User: What surface of the target does this minibinder cover? The target is a bacterial CRISPR-associated protein.

Target sequence: MYKKILIAVSNHPPEQWGDEQKAGWDEIVFIPFPNVPARLTRQEVREMAYNLACQIIKIWDEKTRGGEIVYLWLAGEYSLTVFTIEQLLEYFPQHGYHLFNRMVFPTSERVVYEEKDEEGNVIKKSVFKFVQWR

Starting binder: SFLAARDELKELAEQHGFRPNPVPIQEGTELDVLVRVFDAATNEVVGSFEVEQPVSEKVTEEELKTVAAEVRERILEVIAANR

Co-folded model of the target and the binder:
Amino acid sequence: MYKKILIAVSNHPPEQWGDEQKAGWDEIVFIPFPNVPARLTRQEVREMAYNLACQIIKIWDEKTRGGEIVYLWLAGEYSLTVFTIEQLLEYFPQHGYHLFNRMVFPTSERVVYEEKDEEGNVIKKSVFKFVQWR
Amino acid sequence: SFLAARDELKELAEQHGFRPNPVPIQEGTELDVLVRVFDAATNEVVGSFEVEQPVSEKVTEEELKTVAAEVRERILEVIAANR
Repeated sequence: MYKKILIAVSNHPPEQWGDEQKAGWDEIVFIPFPNVPARLTRQEVREMAYNLACQIIKIWDEKTRGGEIVYLWLAGEYSLTVFTIEQLLEYFPQHGYHLFNRMVFPTSERVVYEEKDEEGNVIKKSVFKFVQWR
Repeated sequence: SFLAARDELKELAEQHGFRPNPVPIQEGTELDVLVRVFDAATNEVVGSFEVEQPVSEKVTEEELKTVAAEVRERILEVIAANR
């Protein structure tokens, strides 16, 4: 039907994702989540947030004008994430309804399994396995 | 800063019942500012425009003021056409 585009703003580039996490997206646009030094002031982080939001908006507008449906995964340092959402809400003035309907979040669960070491001892290991885009 | 300039343009336009949404995008020494102007009551776009300007890789305050002045002028034109 319509092409579905994911804008992924995170520290986990798509090359590291399994096939199930990539499935369902016709295109993935990756933006590395910026490093946020601990010494930055609130205002400096808000200015970073405006810059990041503008990058997202540019891509969003381009894809929407192309007739594509855009979704956003935005995850990283908490204060930059929050302030970036604040700036995005300036672009989506209808109480943010359209923005929050288009934000998605990967979920995973811990899967425990057993292996034997070189001496035959049973050891327990775990891995996180992707479950869904929430 | 771009955020401070955006806030000043927002205050100006709100006095007239409009809300600007400037989106500055810099690629190297090219600065493109994409601007939409909304009617504050209806949230409908009443005008849009783009300002392109060469800049230093680290945008100076002088360059920012120049861009902001042009964006301001263009916003006021949109407002005048729609009041």

Advisor: It covers a helical face, with target E47 and Y50 toward one end, C54, I57 and K58 in the middle, and E90 and Y91 alongside. The binder meets it mainly with its first helix and first two strands. All structures and binding effects here are computed, so however believable, they remain unmeasured.

User: What does the swap V23L do, in the binder's first strand?

Advisor: It is predicted to destabilize the complex. V23 rests against target C54 and I57, whereas the leucine variant has no reliable pose. The longer side chain may not fit there.

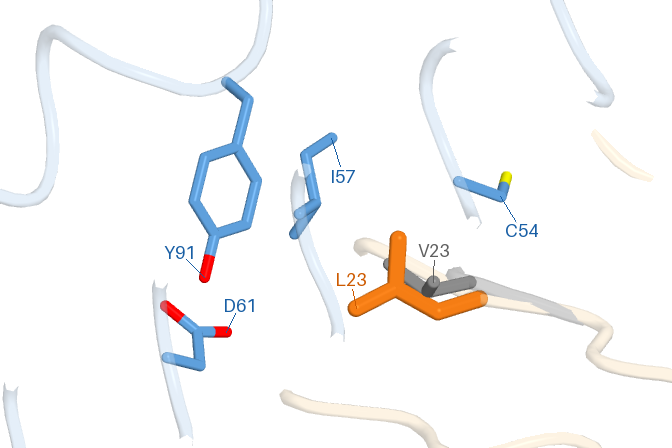
V23L beside target C54 and I57, with the old side chain gray, the new one orange and target residues blue. Here and below, any dashes link polar atoms that lie close in one sampled model; the text counts only contacts that most of the models share.

User: And N21F, V23P and N82S together?

Advisor: That ranks far lower. Binder N21 lies against target Y91, V23 covers C54 and I57, and N82 has no lasting contact. The variant cannot be placed with confidence. Proline removes a backbone NH and could distort the strand, but no swap is isolated.

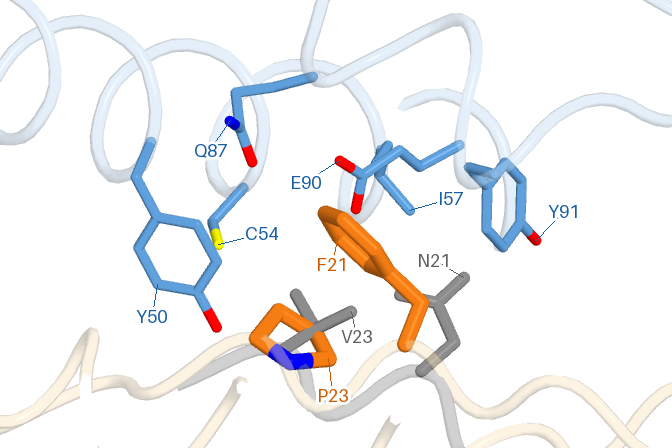
N21F and V23P near target C54, I57 and Y91.

User: How about S1N with R19Y?

Advisor: The pair is predicted to destabilize the complex greatly. Binder S1 hydrogen-bonds to target E47, while R19 bonds to the backbone of E90 and touches P93. With no dependable pose afterward, either change could be responsible.

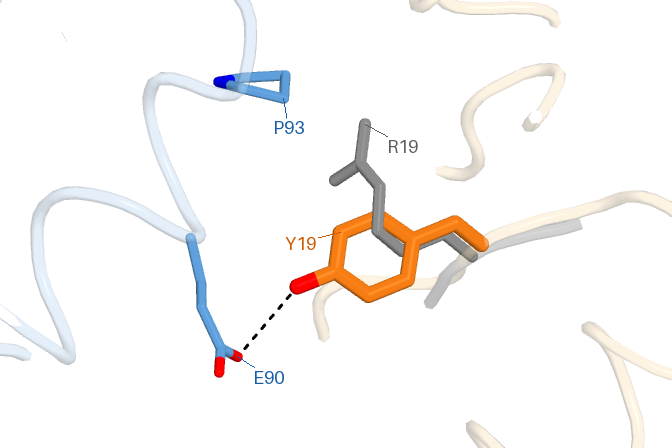
R19Y with target E90 and P93.

User: What about L34T, in the second strand?

Advisor: It ranks higher and becomes the template, the design that further swaps build on. Neither side chain touches the target steadily, and binder R36 stops leaning on target Y91, so the contacts don't explain the gain. Threonine's branched side chain may simply suit a strand.

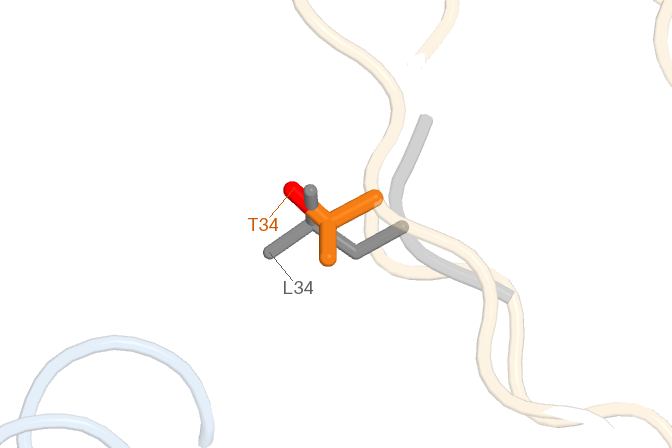
L34T, with no target residue close enough to draw.

User: The next step combines I25V and V45E.

Advisor: These are predicted to stabilize the complex, and both are kept. The smaller valine stays against target C54 and K58 but gives up Q55, while loop position 45 has no steady contact either way. Binder D32 gains a salt bridge to K58, and R36 is no longer close to the similarly charged target R65. Better charge pairing may be the benefit.

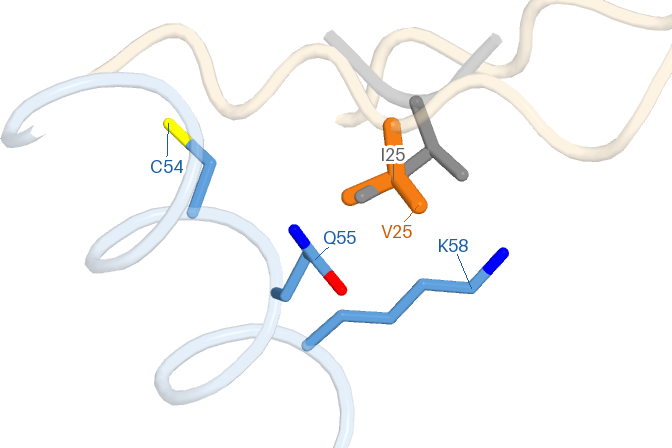
I25V against target C54, Q55 and K58.

User: What happens with R36Q?

Advisor: It ranks far below the template. Binder R36 hydrogen-bonds to target Y91, and with glutamine no convincing pose emerges. Arginine's reach or positive charge probably matters here.

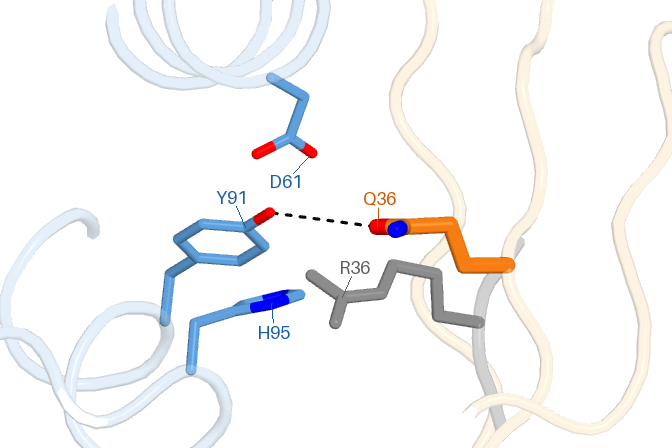
R36Q near target D61, Y91 and H95.

User: And F2I, V23K and N43L?

Advisor: A large destabilization is predicted. In the template, F2 lies against target Y50, V23 against C54 and I57, and N43 only grazes Q94. The variant's placement is uncertain. Burying a lysine on a nonpolar patch would be costly, though losing the aromatic ring could also contribute.

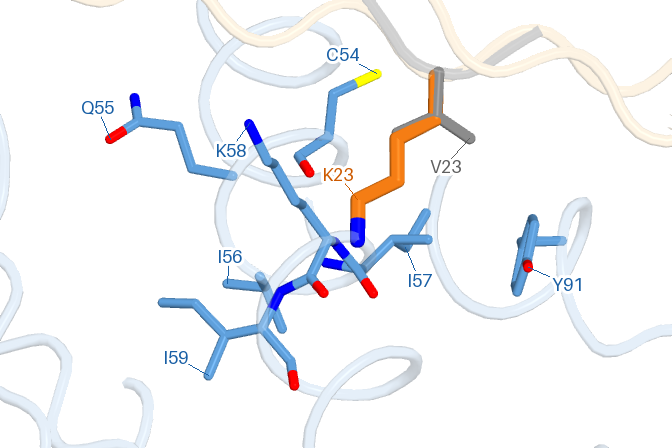
V23K, laid onto the earlier design's pose, near target C54, I57 and K58.

User: How does N21L with V59A fare?

Advisor: It ranks lower. Binder L21 keeps the contact with target Y91 and adds Q94, which binder F38 now touches too. Loop position 59 has no steady contact, and the hydrogen bond from binder S1 to target E47 disappears. The added packing apparently fails to offset what is lost.

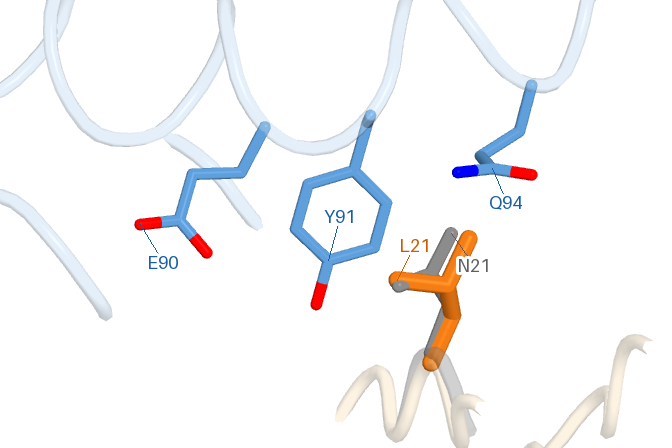
N21L beside target E90, Y91 and Q94.

User: What about E27R, D32L and N43L?

Advisor: Together they are predicted to destabilize the complex. Binder D32 loses its salt bridge, leaving L32 and the new R27 just brushing target K58, while L43 skims P93 and Q94. Removing acids and adding a positive charge near that lysine is a plausible cause.

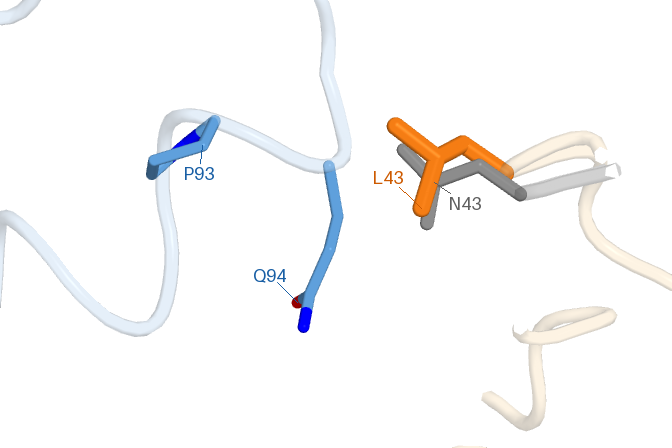
N43L near target P93 and Q94.

User: And S1A with N43Q?

Advisor: This step ranks lower. Serine touches and hydrogen-bonds to target E47, whereas alanine bonds only through its backbone, as binder L3 now does too. Position 43 still grazes Q94. The missing hydroxyl may matter, although the swaps aren't separated.

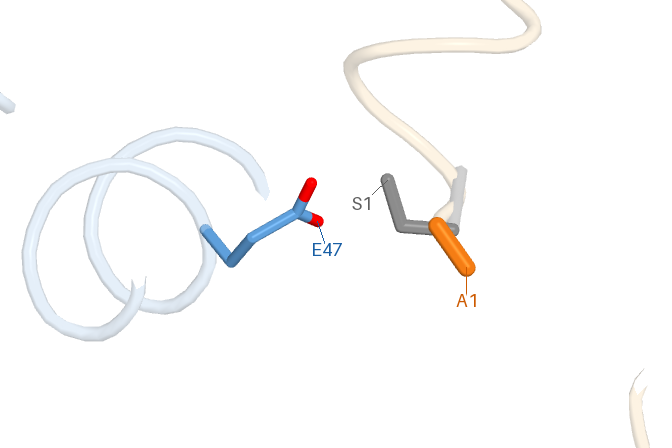
S1A next to target E47.

User: What do K10Y and P22M do?

Advisor: They are predicted to destabilize the complex severely. Binder K10 forms a salt bridge with target E90, and the backbone of P22 hydrogen-bonds to Y50. The variant has no trustworthy pose. Tyrosine cannot supply the charge, and methionine may loosen a backbone that proline holds in shape.

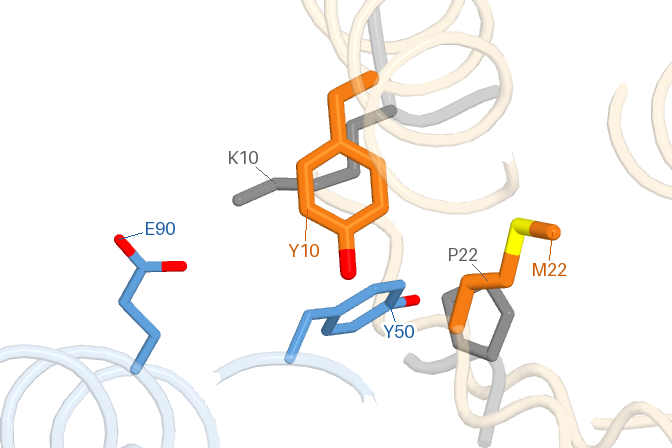
P22M and K10Y with target Y50 and E90.

User: How about L3Y, in the first helix?

Advisor: It ranks much lower. Binder L3 nestles among target R46, E47 and Y50, and with tyrosine the binder finds no clear position. The ring is probably too large for that space.

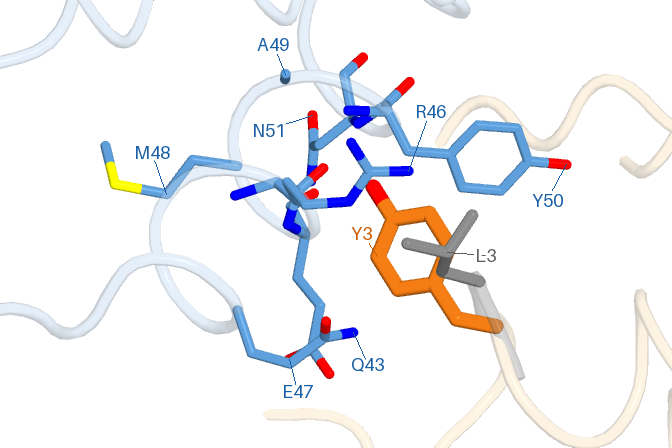
L3Y, laid onto the earlier design's pose, near target R46, E47 and Y50.

User: And L3V, E27Y and N43D?

Advisor: This set is predicted to stabilize the complex and becomes the template. V3 gives up target R46 but stays against E47 and Y50, and the backbones of binder F2 and V3 now hydrogen-bond to E47. That suits an acid, since a helix's first turn has free NH groups. Y27 only brushes target K58, and D43 brushes Q94. Meanwhile, K58 gains a hydrogen bond from binder T34 and a salt bridge from binder E50. No single swap can take the credit.

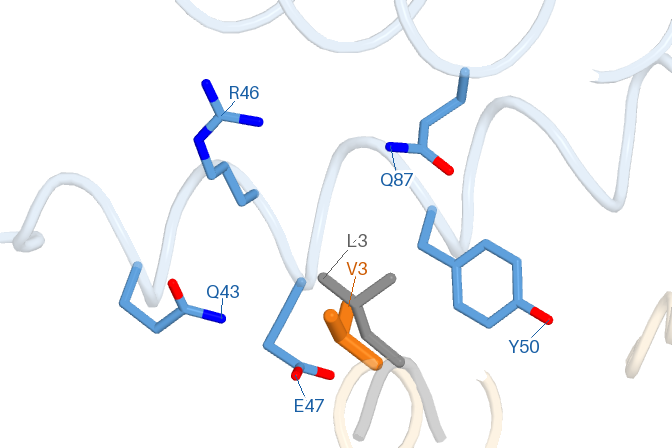
L3V among target R46, E47 and Y50.

User: What about N21L now, with E63D and R83Q?

Advisor: It ranks far lower. In this template, binder N21 hydrogen-bonds to target Q94, which leucine cannot do, though it still touches Y91. Positions 63 and 83 make no steady contact. Binder S1 and F2 also lose their bonds to E47, and F2 leaves Y50. Both variants containing L21 fall behind, which hints at a preference for asparagine.

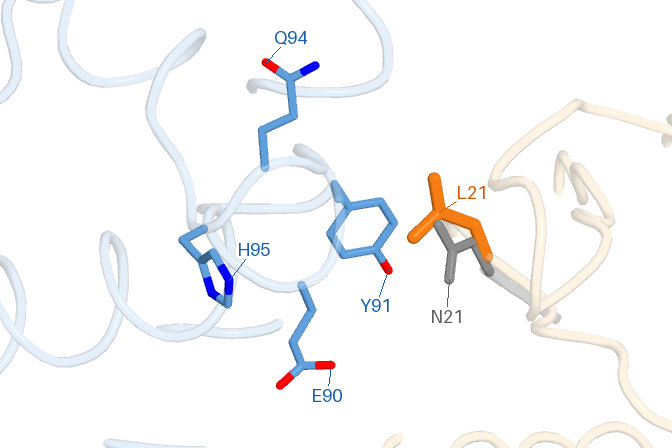
N21L near target Y91, Q94 and H95.

User: And the binder swaps E50R and V59A?

Advisor: The prediction is a strongly destabilized complex. In the third strand, E50's salt bridge to target K58 gives way to neighboring positive charges, while position 59 stays out of steady contact. Binder Y27 settles against K58 and R36 against Y91, but F2 and V3 lose their backbone bonds to E47, and F2 leaves Y50. Repulsion is the likeliest explanation.

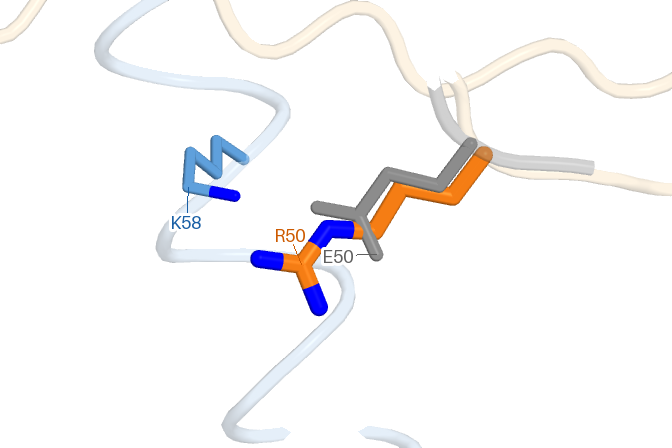
E50R beside target K58.

User: What if V3L joins E50R and V59A?

Advisor: That also ranks far below the template. L3 regains target R46 but lacks valine's backbone bond to E47, and binder R50 still faces K58. The bonds from F2 to E47 and from T34 to K58 vanish, and binder R36 approaches target R65, another like charge. Restoring leucine does not rescue the other swaps.

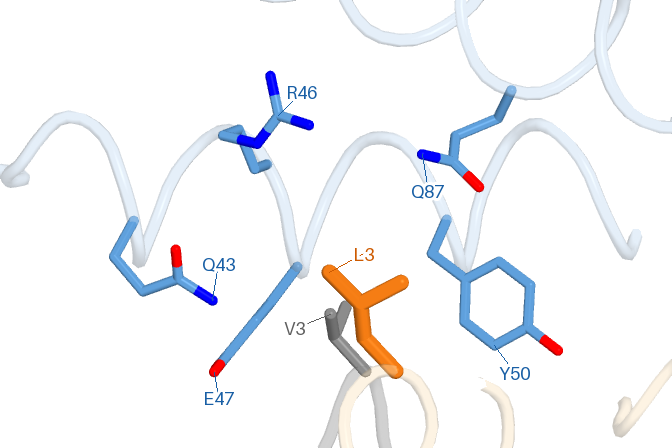
V3L with target R46, E47 and Y50.

User: Which design comes out best?

Advisor: The template carrying L3V, I25V, E27Y, L34T, N43D and V45E ranks far higher than the start, and its predicted interface is confident.

Final binder: SFVAARDELKELAEQHGFRPNPVPVQYGTELDVTVRVFDAATDEEVGSFEVEQPVSEKVTEEELKTVAAEVRERILEVIAANR

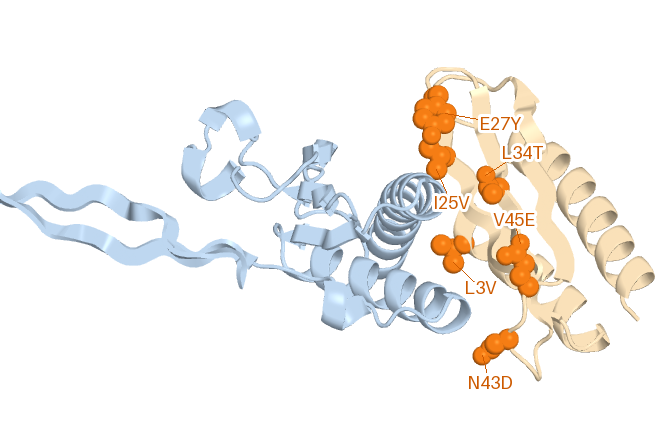
The final complex, with the target pale blue, the binder pale orange and side chains that differ from the start as orange spheres.

User: So what does this target want from a binder?

Advisor: The predictions favor a helix that begins at target E47, offering hydrogen bonds from binder S1 and the backbone at positions 2 and 3. Target Y50 is covered by the aromatic F2, a modest aliphatic residue at position 3, R6 and P24, and it bonds to the backbone of P22. Compact nonpolar residues, V23 and V25, suit the patch around target C54.

Around this core, the predictions favor complementary polar groups: binder D32, E50 and T34 for target K58, K10 for E90, R6 for Q87, N21 for Q94, and R36 for Y91 and H95.

The swaps to avoid, on these predictions, are those that add bulk at binder positions 3 or 23 or replace R36 with glutamine. Positive charge near target K58 and leucine at binder position 21 also look unfavorable, though that evidence comes only from combined swaps.